Binder substitutions against a RelE/ParE family toxin

The target is a type II toxin-antitoxin system RelE/ParE family toxin from Gammaproteobacteria.

Target sequence: MKTVVETENFEKKSNKIWTESEKEDFITWIAVRYKDGDVISGAQGVRKVRWRQGHSGKSGGVRVIYFNYLDDGEVWLLDIYPKNQQDNIKPTDAKKLKGDAK

Starting binder sequence: VDLEDFDPRGPRPVELDGKPGFLAWRDRNGKPYYLVPIRSAKDKLPRYIPAPEDEARELLRRR

Structure prediction before any mutation:
């Protein structure tokens, strides 16, 4: 189980998308399952994962962009967006999110 | 760490020494682990720090 960190970008965007309870559900899951997300090829280890709230999610899920910093034991949440707004993040954009976070 | 003890529907809010925290999961002995929300003084970013109960109470006292 790892420490989860919200970047400023993630905090702002997730607050518009999720209730506090919905954010906490994801955070508890990713703290343990940080290896389950897909590695974005060419983005220096940045991962993406799809997340859908249980039975109450009418508009579908979200995608979360994150990185696991091995040296710090921290998982950094880089970005979030509803699935219907963006299909695939470009590897160069994912790499920039990681670079801008630290 | 046994991931099958993890509640996939989310944490449960609890009070630890009169302060809010939330139960994240339990280990194989039934021991609870919490995620403690703390904003780091260093970079001002929210952190969710996993800790067993005694450490979680200490983290909450310090924030």
């Amino acid at each position: 189980m790892k420490t989860v960190v919200e970047t400023e970008n993630f905090e702002k965007k997730s607050n518009k998308i999720w209730t506090e309870s919905e954010k906490e559900d994801f955070i508890t899951w990713i703290a343990v399952r940080y290896k389950d997300g897909d590695v974005i090829s060419g983005a220096q280890g940045v991962r993406k994962v799809r997340w859908r709230q249980g039975h109450s999610g009418k508009s579908g899920g979200v995608r979360v962009i994150y990185f696991n910093y091995l040296d710090d034991g921290e998982v950094w949440l880089l970005d979030i967006y509803p699935k219907n707004q963006q299909d695939n993040i470009k590897p160069t954009d994912a790499k920039k999110l990681k670079g801008d976070a630290k | 760490v046994d991931l099958e003890d993890f509640d996939p529907r989310g944490p449960r809010p609890v009070e630890l020494d009169g302060k809010p925290g939330f139960l994240a999961w339990r280990d194989r002995n039934g021991k609870p682990y919490y995620l403690v929300p703390i904003r780091s003084a260093k970079d001002k970013l929210p952190r969710y720090i996993p800790a067993p109960e005694d450490e979680a109470r200490e983290l909450l006292r310090r924030r």

All structures and binding changes described here are computed predictions, not measurements.

1. Does the binder mutant F6->Y, F22->L, R47->E hold on to the target more tightly? Result: Seemingly not; its predicted grip loosens greatly. No reliable bound structure emerges. In the starting design, the running best, F6 rests against target T28, W29 and V32, and F22 against target E24. The strand residue R47 lies over target T3 and V5 and forms a salt bridge with target E74. A glutamate there could repel E74, though the three substitutions cannot be judged separately.

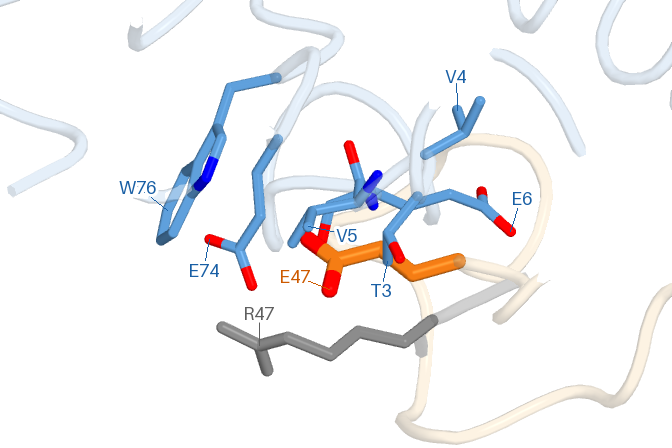
R47->E is overlaid on the earlier pose near target T3, V5 and E74, with the old side chain gray, the new one orange and target residues blue. Here and below, any dashes link polar atoms that lie close in one sampled model; the description keeps to bonds found in a majority of the models.

2. Do F22->R, L35->P and R39->N bring about stronger binding than that of the running best? Result: No, predicted binding weakens. R22 gains a salt bridge with target E24, but N39 gives up the one R39 made with target E11. P35 keeps leucine's contacts with target I27 and T28 and trades target A31 for M1. Proline also lacks the backbone NH used in strand pairing, so it may unsettle the binder's sheet.

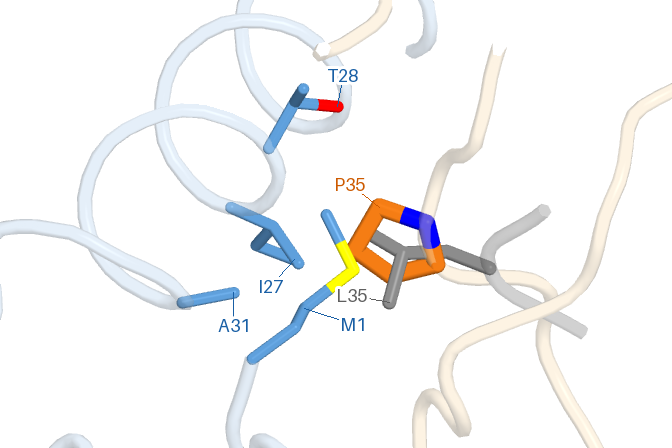
L35->P is shown with target M1, I27, T28 and A31.

3. Would dropping P11->K, Y48->I from the panel mean missing a better binder? Result: No, drop it; predicted binding declines sharply. The mutant cannot be placed on the target with confidence. In the running best, the loop residue P11 touches target E24 and T28. Y48 pairs its backbone with target V4, while its side chain fits against target V4, E6 and I27 and hydrogen-bonds to E6. Isoleucine has neither the ring nor the hydroxyl, a plausible cost, although K11 may contribute.

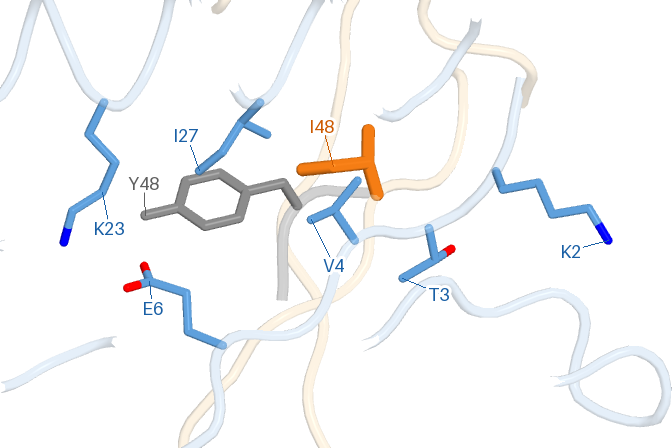
Y48->I is overlaid on the earlier pose near target V4, E6 and I27.

4. Is the pair L3->N, F6->V expected to be affinity-enhancing or affinity-reducing? Result: Expected to be neither. N3, in a loop, loses leucine's contacts with target V32 and R33. The smaller V6 still reaches target V32 but no longer T28 or W29, while binder L23 picks up target T28. The original contacts at positions 3 and 6 appear dispensable.

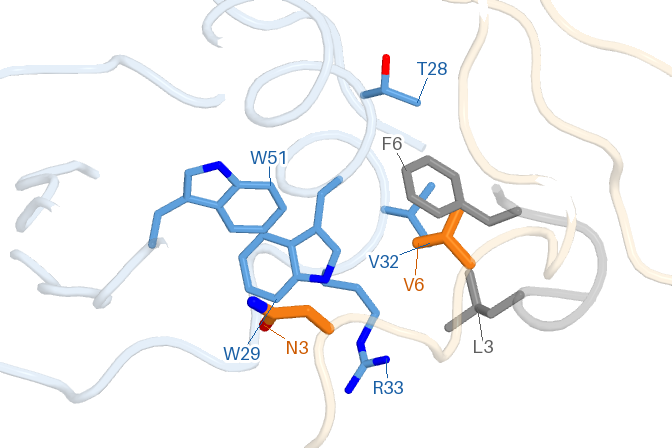
F6->V and L3->N are shown with target T28, W29, V32 and R33.

5. Does the R47->I, Y48->F mutant grip the target more tightly? Result: Seemingly not; its predicted hold is far looser. No dependable pose is found. Both substitutions keep hydrophobic bulk but remove polar groups: the charge that pairs with target E74 and the hydroxyl suited to bonding with target E6. This suggests that the binder strand needs more than a greasy surface to align with the target's strand.

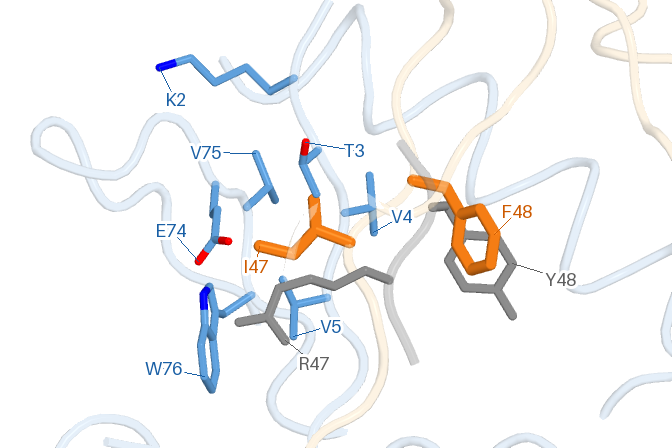
R47->I and Y48->F are overlaid on the earlier pose near target T3, V4, V5 and E74.

6. Do G10->E, W25->Y and R47->F produce stronger binding than the running best? Result: No, predicted binding weakens greatly. Again the bound arrangement is uncertain. Originally, the loop residue G10 only grazes target D25 and T28, so a glutamate could bring two acids together. W25 rests on target M1, and F47 cannot replace the salt bridge to target E74. Three R47 replacements now coincide with an unresolved pose, which implicates the arginine, though each has companions.

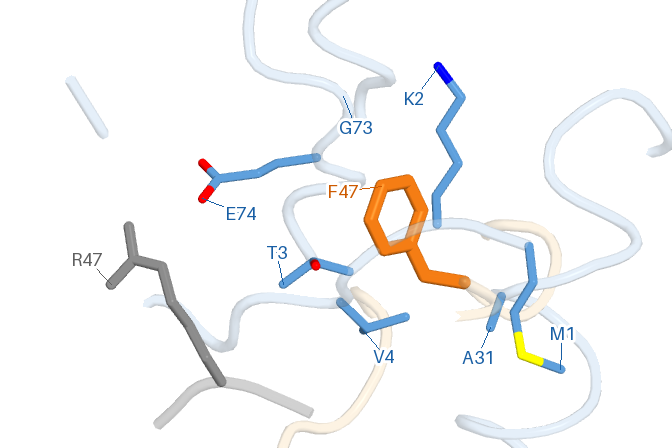
R47->F is overlaid on the earlier pose near target T3, V4 and E74.

7. Would leaving out G10->K, L35->Y mean missing a better binder? Result: No, leave it out; computed binding declines. K10 finds no lasting partner, even with target D25 near the original glycine. Y35 keeps target T28 and A31 but exchanges target I27 for M1. Binder F6 also loses target V32, while binder L23 gains target T28. The ring may fit poorly against this helix, or the loop may need glycine's flexibility.

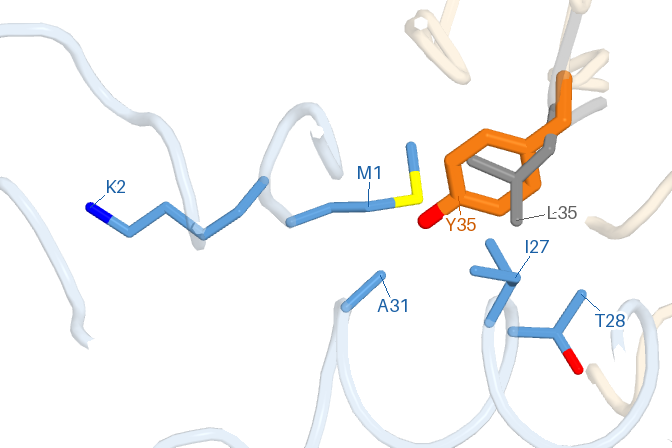
L35->Y is shown with target M1, I27, T28 and A31.

8. Is L45->Q with Y48->W expected to enhance or reduce affinity? Result: Expected to reduce it greatly. The binder shifts position, and neither new residue holds a stable contact. L45 had covered target V5, T7 and W76, a largely nonpolar patch less suited to glutamine. Y48's packing and hydrogen bonds disappear, as does binder W25's contact with target M1. Tryptophan may be too large for the tyrosine site, but either substitution could drive the shift.

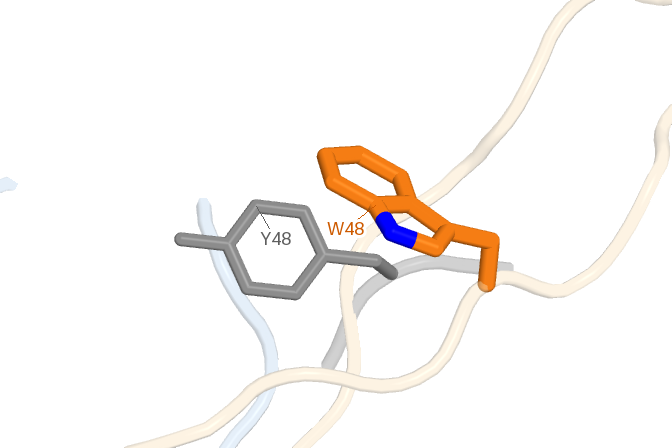
Y48->W is shown with the old binder overlaid on the new pose and no target residue close enough to draw.

9. Does the P8->W, G21->A mutant hold the target more tightly? Result: Seemingly yes; its predicted grip tightens. P8 had no stable contact, whereas W8 lays its broad ring against T28 and W29 on the target helix. Like the glycine before it, A21 makes no lasting contact, though it might steady its strand. Binder W25 gains a hydrogen bond to the backbone of target T28, while binder F6, L35 and Y48 lose target V32, T28 and V4, respectively. W8 is the likelier contributor, but is not tested alone. Both substitutions enter the running best.

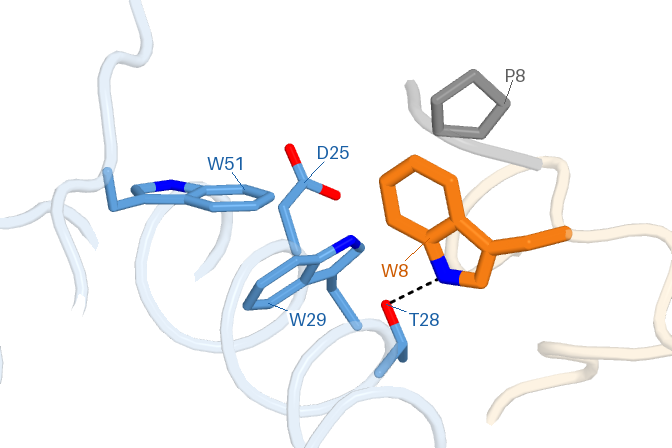
P8->W is shown near target T28 and W29, with the old binder overlaid on the new pose.

10. Do F6->L, F22->Y and A24->P bind more strongly than the new running best? Result: No, modelled binding weakens. L6 loses the contact that F6 now makes with target M1, while Y22 stays against target E24. P24 loses alanine's contact with target T28, and the neighboring binder W25 loses its hydrogen bond to that residue's backbone. A proline distorting this strand could account for both losses at T28.

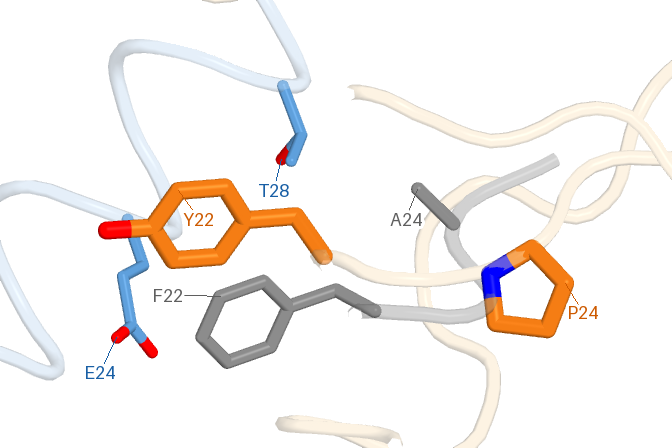
F22->Y and A24->P are shown with target E24 and T28.

11. Would dropping L3->E, F22->Y, A24->P mean missing a better binder? Result: No, drop it; predicted binding falls. E3 only brushes target V32, which leucine packed against, and binder F6 regains that residue. Y22 adds a hydrogen bond to target E24, and this time P24 keeps touching target T28. These contacts do not readily explain the decline, but it is shared by both mutants carrying Y22 and P24.

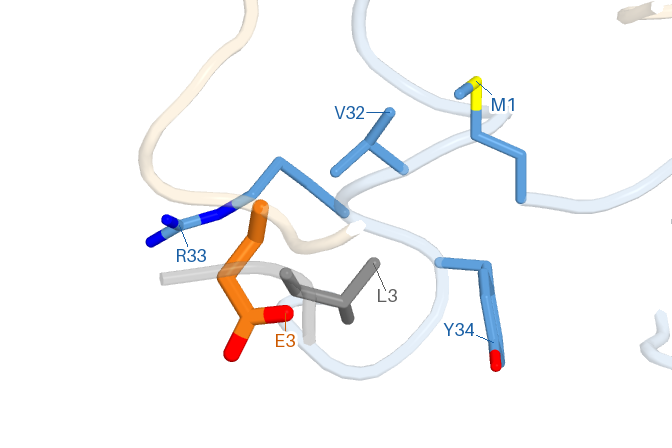
L3->E is shown with target M1, V32, R33 and Y34.

12. Is the set L3->E, E4->D, F22->Y expected to enhance or reduce affinity? Result: Expected to do neither. E3 loses target V32, and D4, at a loop position that had no stable contact, just grazes target Y34. Y22 again hydrogen-bonds to target E24, and binder F6, L35 and Y48 recover target V32, T28 and V4. With A24 intact, E3 and Y22 are tolerated, which points to proline as the liability in mutant 11.

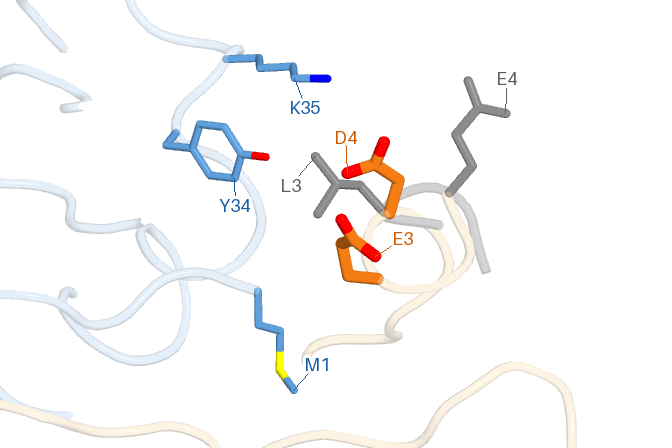
L3->E and E4->D are shown near target M1, Y34 and K35, with the old binder overlaid on the new pose.

13. Does the L3->E, F6->L, F22->Y mutant hold on more tightly? Result: Seemingly not; its predicted grip stays similar. E3 leaves target V32 to touch target M1 and hydrogen-bond to its backbone. L6 preserves phenylalanine's contact with M1, and Y22 bonds to target E24. The extra hydrogen bonds bring no net gain, perhaps because water competes for these groups. Since L6 and Y22 are tolerated here, A24->P also looks like the main cost in mutant 10.

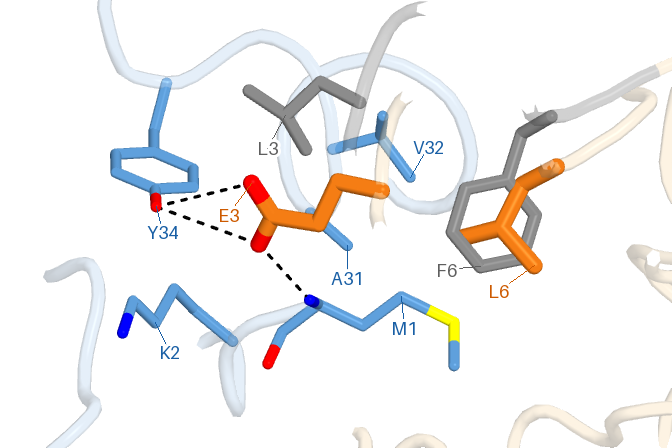
L3->E and F6->L are shown with target M1, K2 and V32.

14. Do F22->W, L35->S and P37->R bring about stronger binding than that of the running best? Result: Yes, stronger binding is predicted. W22 extends phenylalanine's contact with target E24 along the helix to E20 and S21. S35 exchanges leucine's packing on target I27 for a hydrogen bond to E24. R37 forms a salt bridge with target E11, where proline had no stable contact. Binder Y48 also reaches target E24, while binder W25 loses target A31 and V32. A broad ring, a hydroxyl and a positive charge plausibly suit this acidic surface, though their shares are unknown. All three join the running best.

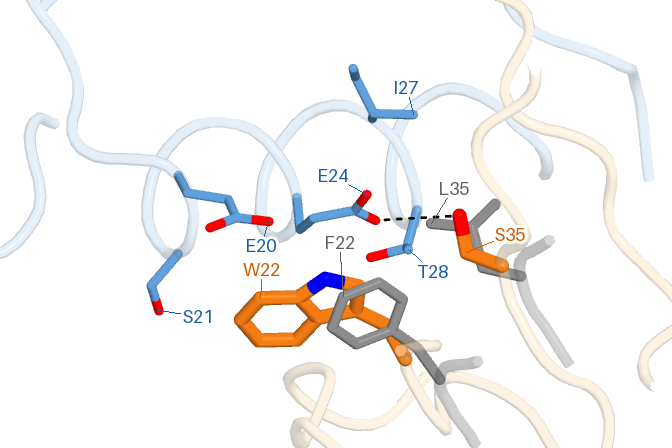
F22->W and L35->S are shown with target E20, S21, E24 and I27.

15. Would dropping F6->R, Y48->V mean missing a better binder? Result: No, drop it; predicted binding declines. R6 loses phenylalanine's contact with target M1. V48 keeps the backbone pairing with target V4 and still touches target I27, but loses the packing on target V4, E6 and E24 and the hydrogen bond to E6. Binder W8, A24 and W25 each lose an interaction with target T28. Binder R37 gains a salt bridge to target E6 but approaches the like-charged target K23. Backbone pairing apparently cannot replace the tyrosine side chain, though R6 may share the cost.

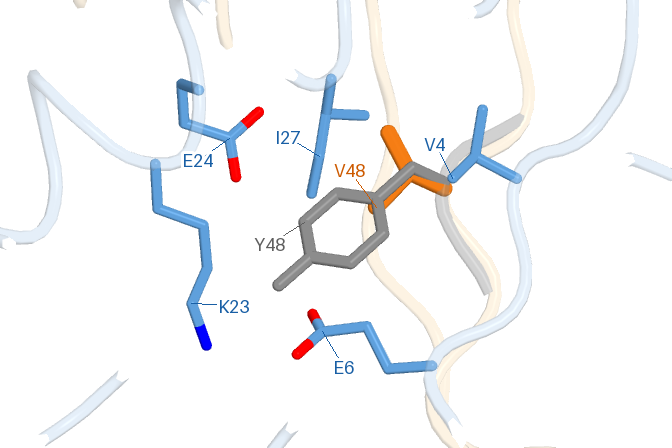
Y48->V is shown with target V4, E6, E24 and I27.

16. Is A24->L with I49->A expected to be affinity-enhancing or affinity-reducing? Result: Expected to be strongly reducing. L24 still touches target T28, and A49 grazes target T3 as isoleucine did. However, binder W8 and W25 lose their hydrogen bonds to target T28, and W25 its packing there, despite a new salt bridge from binder R37 to target E6. Leucine may crowd the tryptophans away from the helix, or trimming I49 may weaken the binder's own fold.

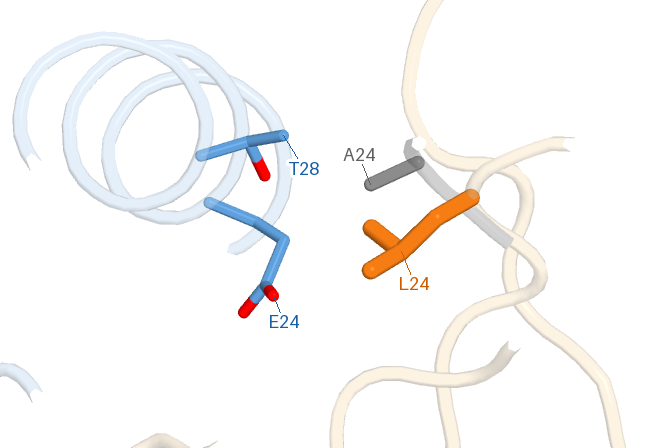
A24->L is shown with target E24 and T28.

The best design overall is mutant 14, which carries P8->W, G21->A, F22->W, L35->S and P37->R. Its interface is modelled with confidence, and its predicted binding is far better than that of the starting design.

Final binder sequence: VDLEDFDWRGPRPVELDGKPAWLAWRDRNGKPYYSVRIRSAKDKLPRYIPAPEDEARELLRRR

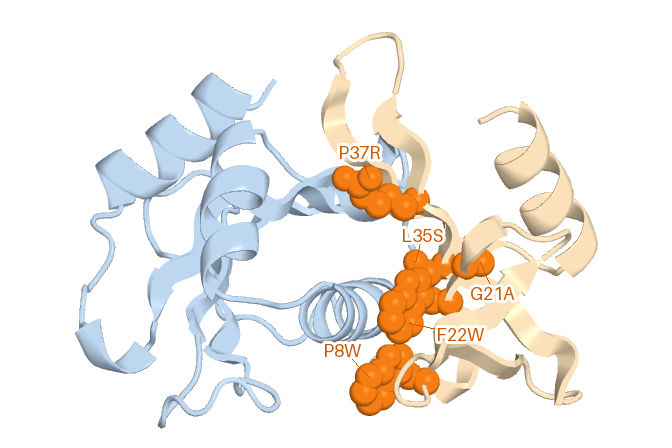
The final complex is shown with the target pale blue, the binder pale orange and the side chains that differ from the start as orange spheres.

The predictions favor a binder that pairs with the target's N-terminal strand and covers the nearby helix. On the strand, binder P46 and Y48 make backbone hydrogen bonds to target E6 and V4. The favored side chains are a hydrophobic L45 for target V5, T7 and W76, a positive R47 for target E74, and a tyrosine at 48 to pack on target I27 and bond to E6. Every mutant altering these three positions is predicted to bind worse, although none changes just one residue.

On the helix, the predictions favor broad rings at binder positions 8, 22 and 25, covering target E20, S21, E24, T28 and W29, with a small alanine at 24 against T28. The acidic residues are met by binder S35 at target E24 and by binder R37 and R39 at target E11. Binder positions 3 and 6 appear more forgiving. The predictions argue against proline or leucine at 24 and, less directly, against proline or tyrosine at 35, replacing G10, or removing the charge at 39.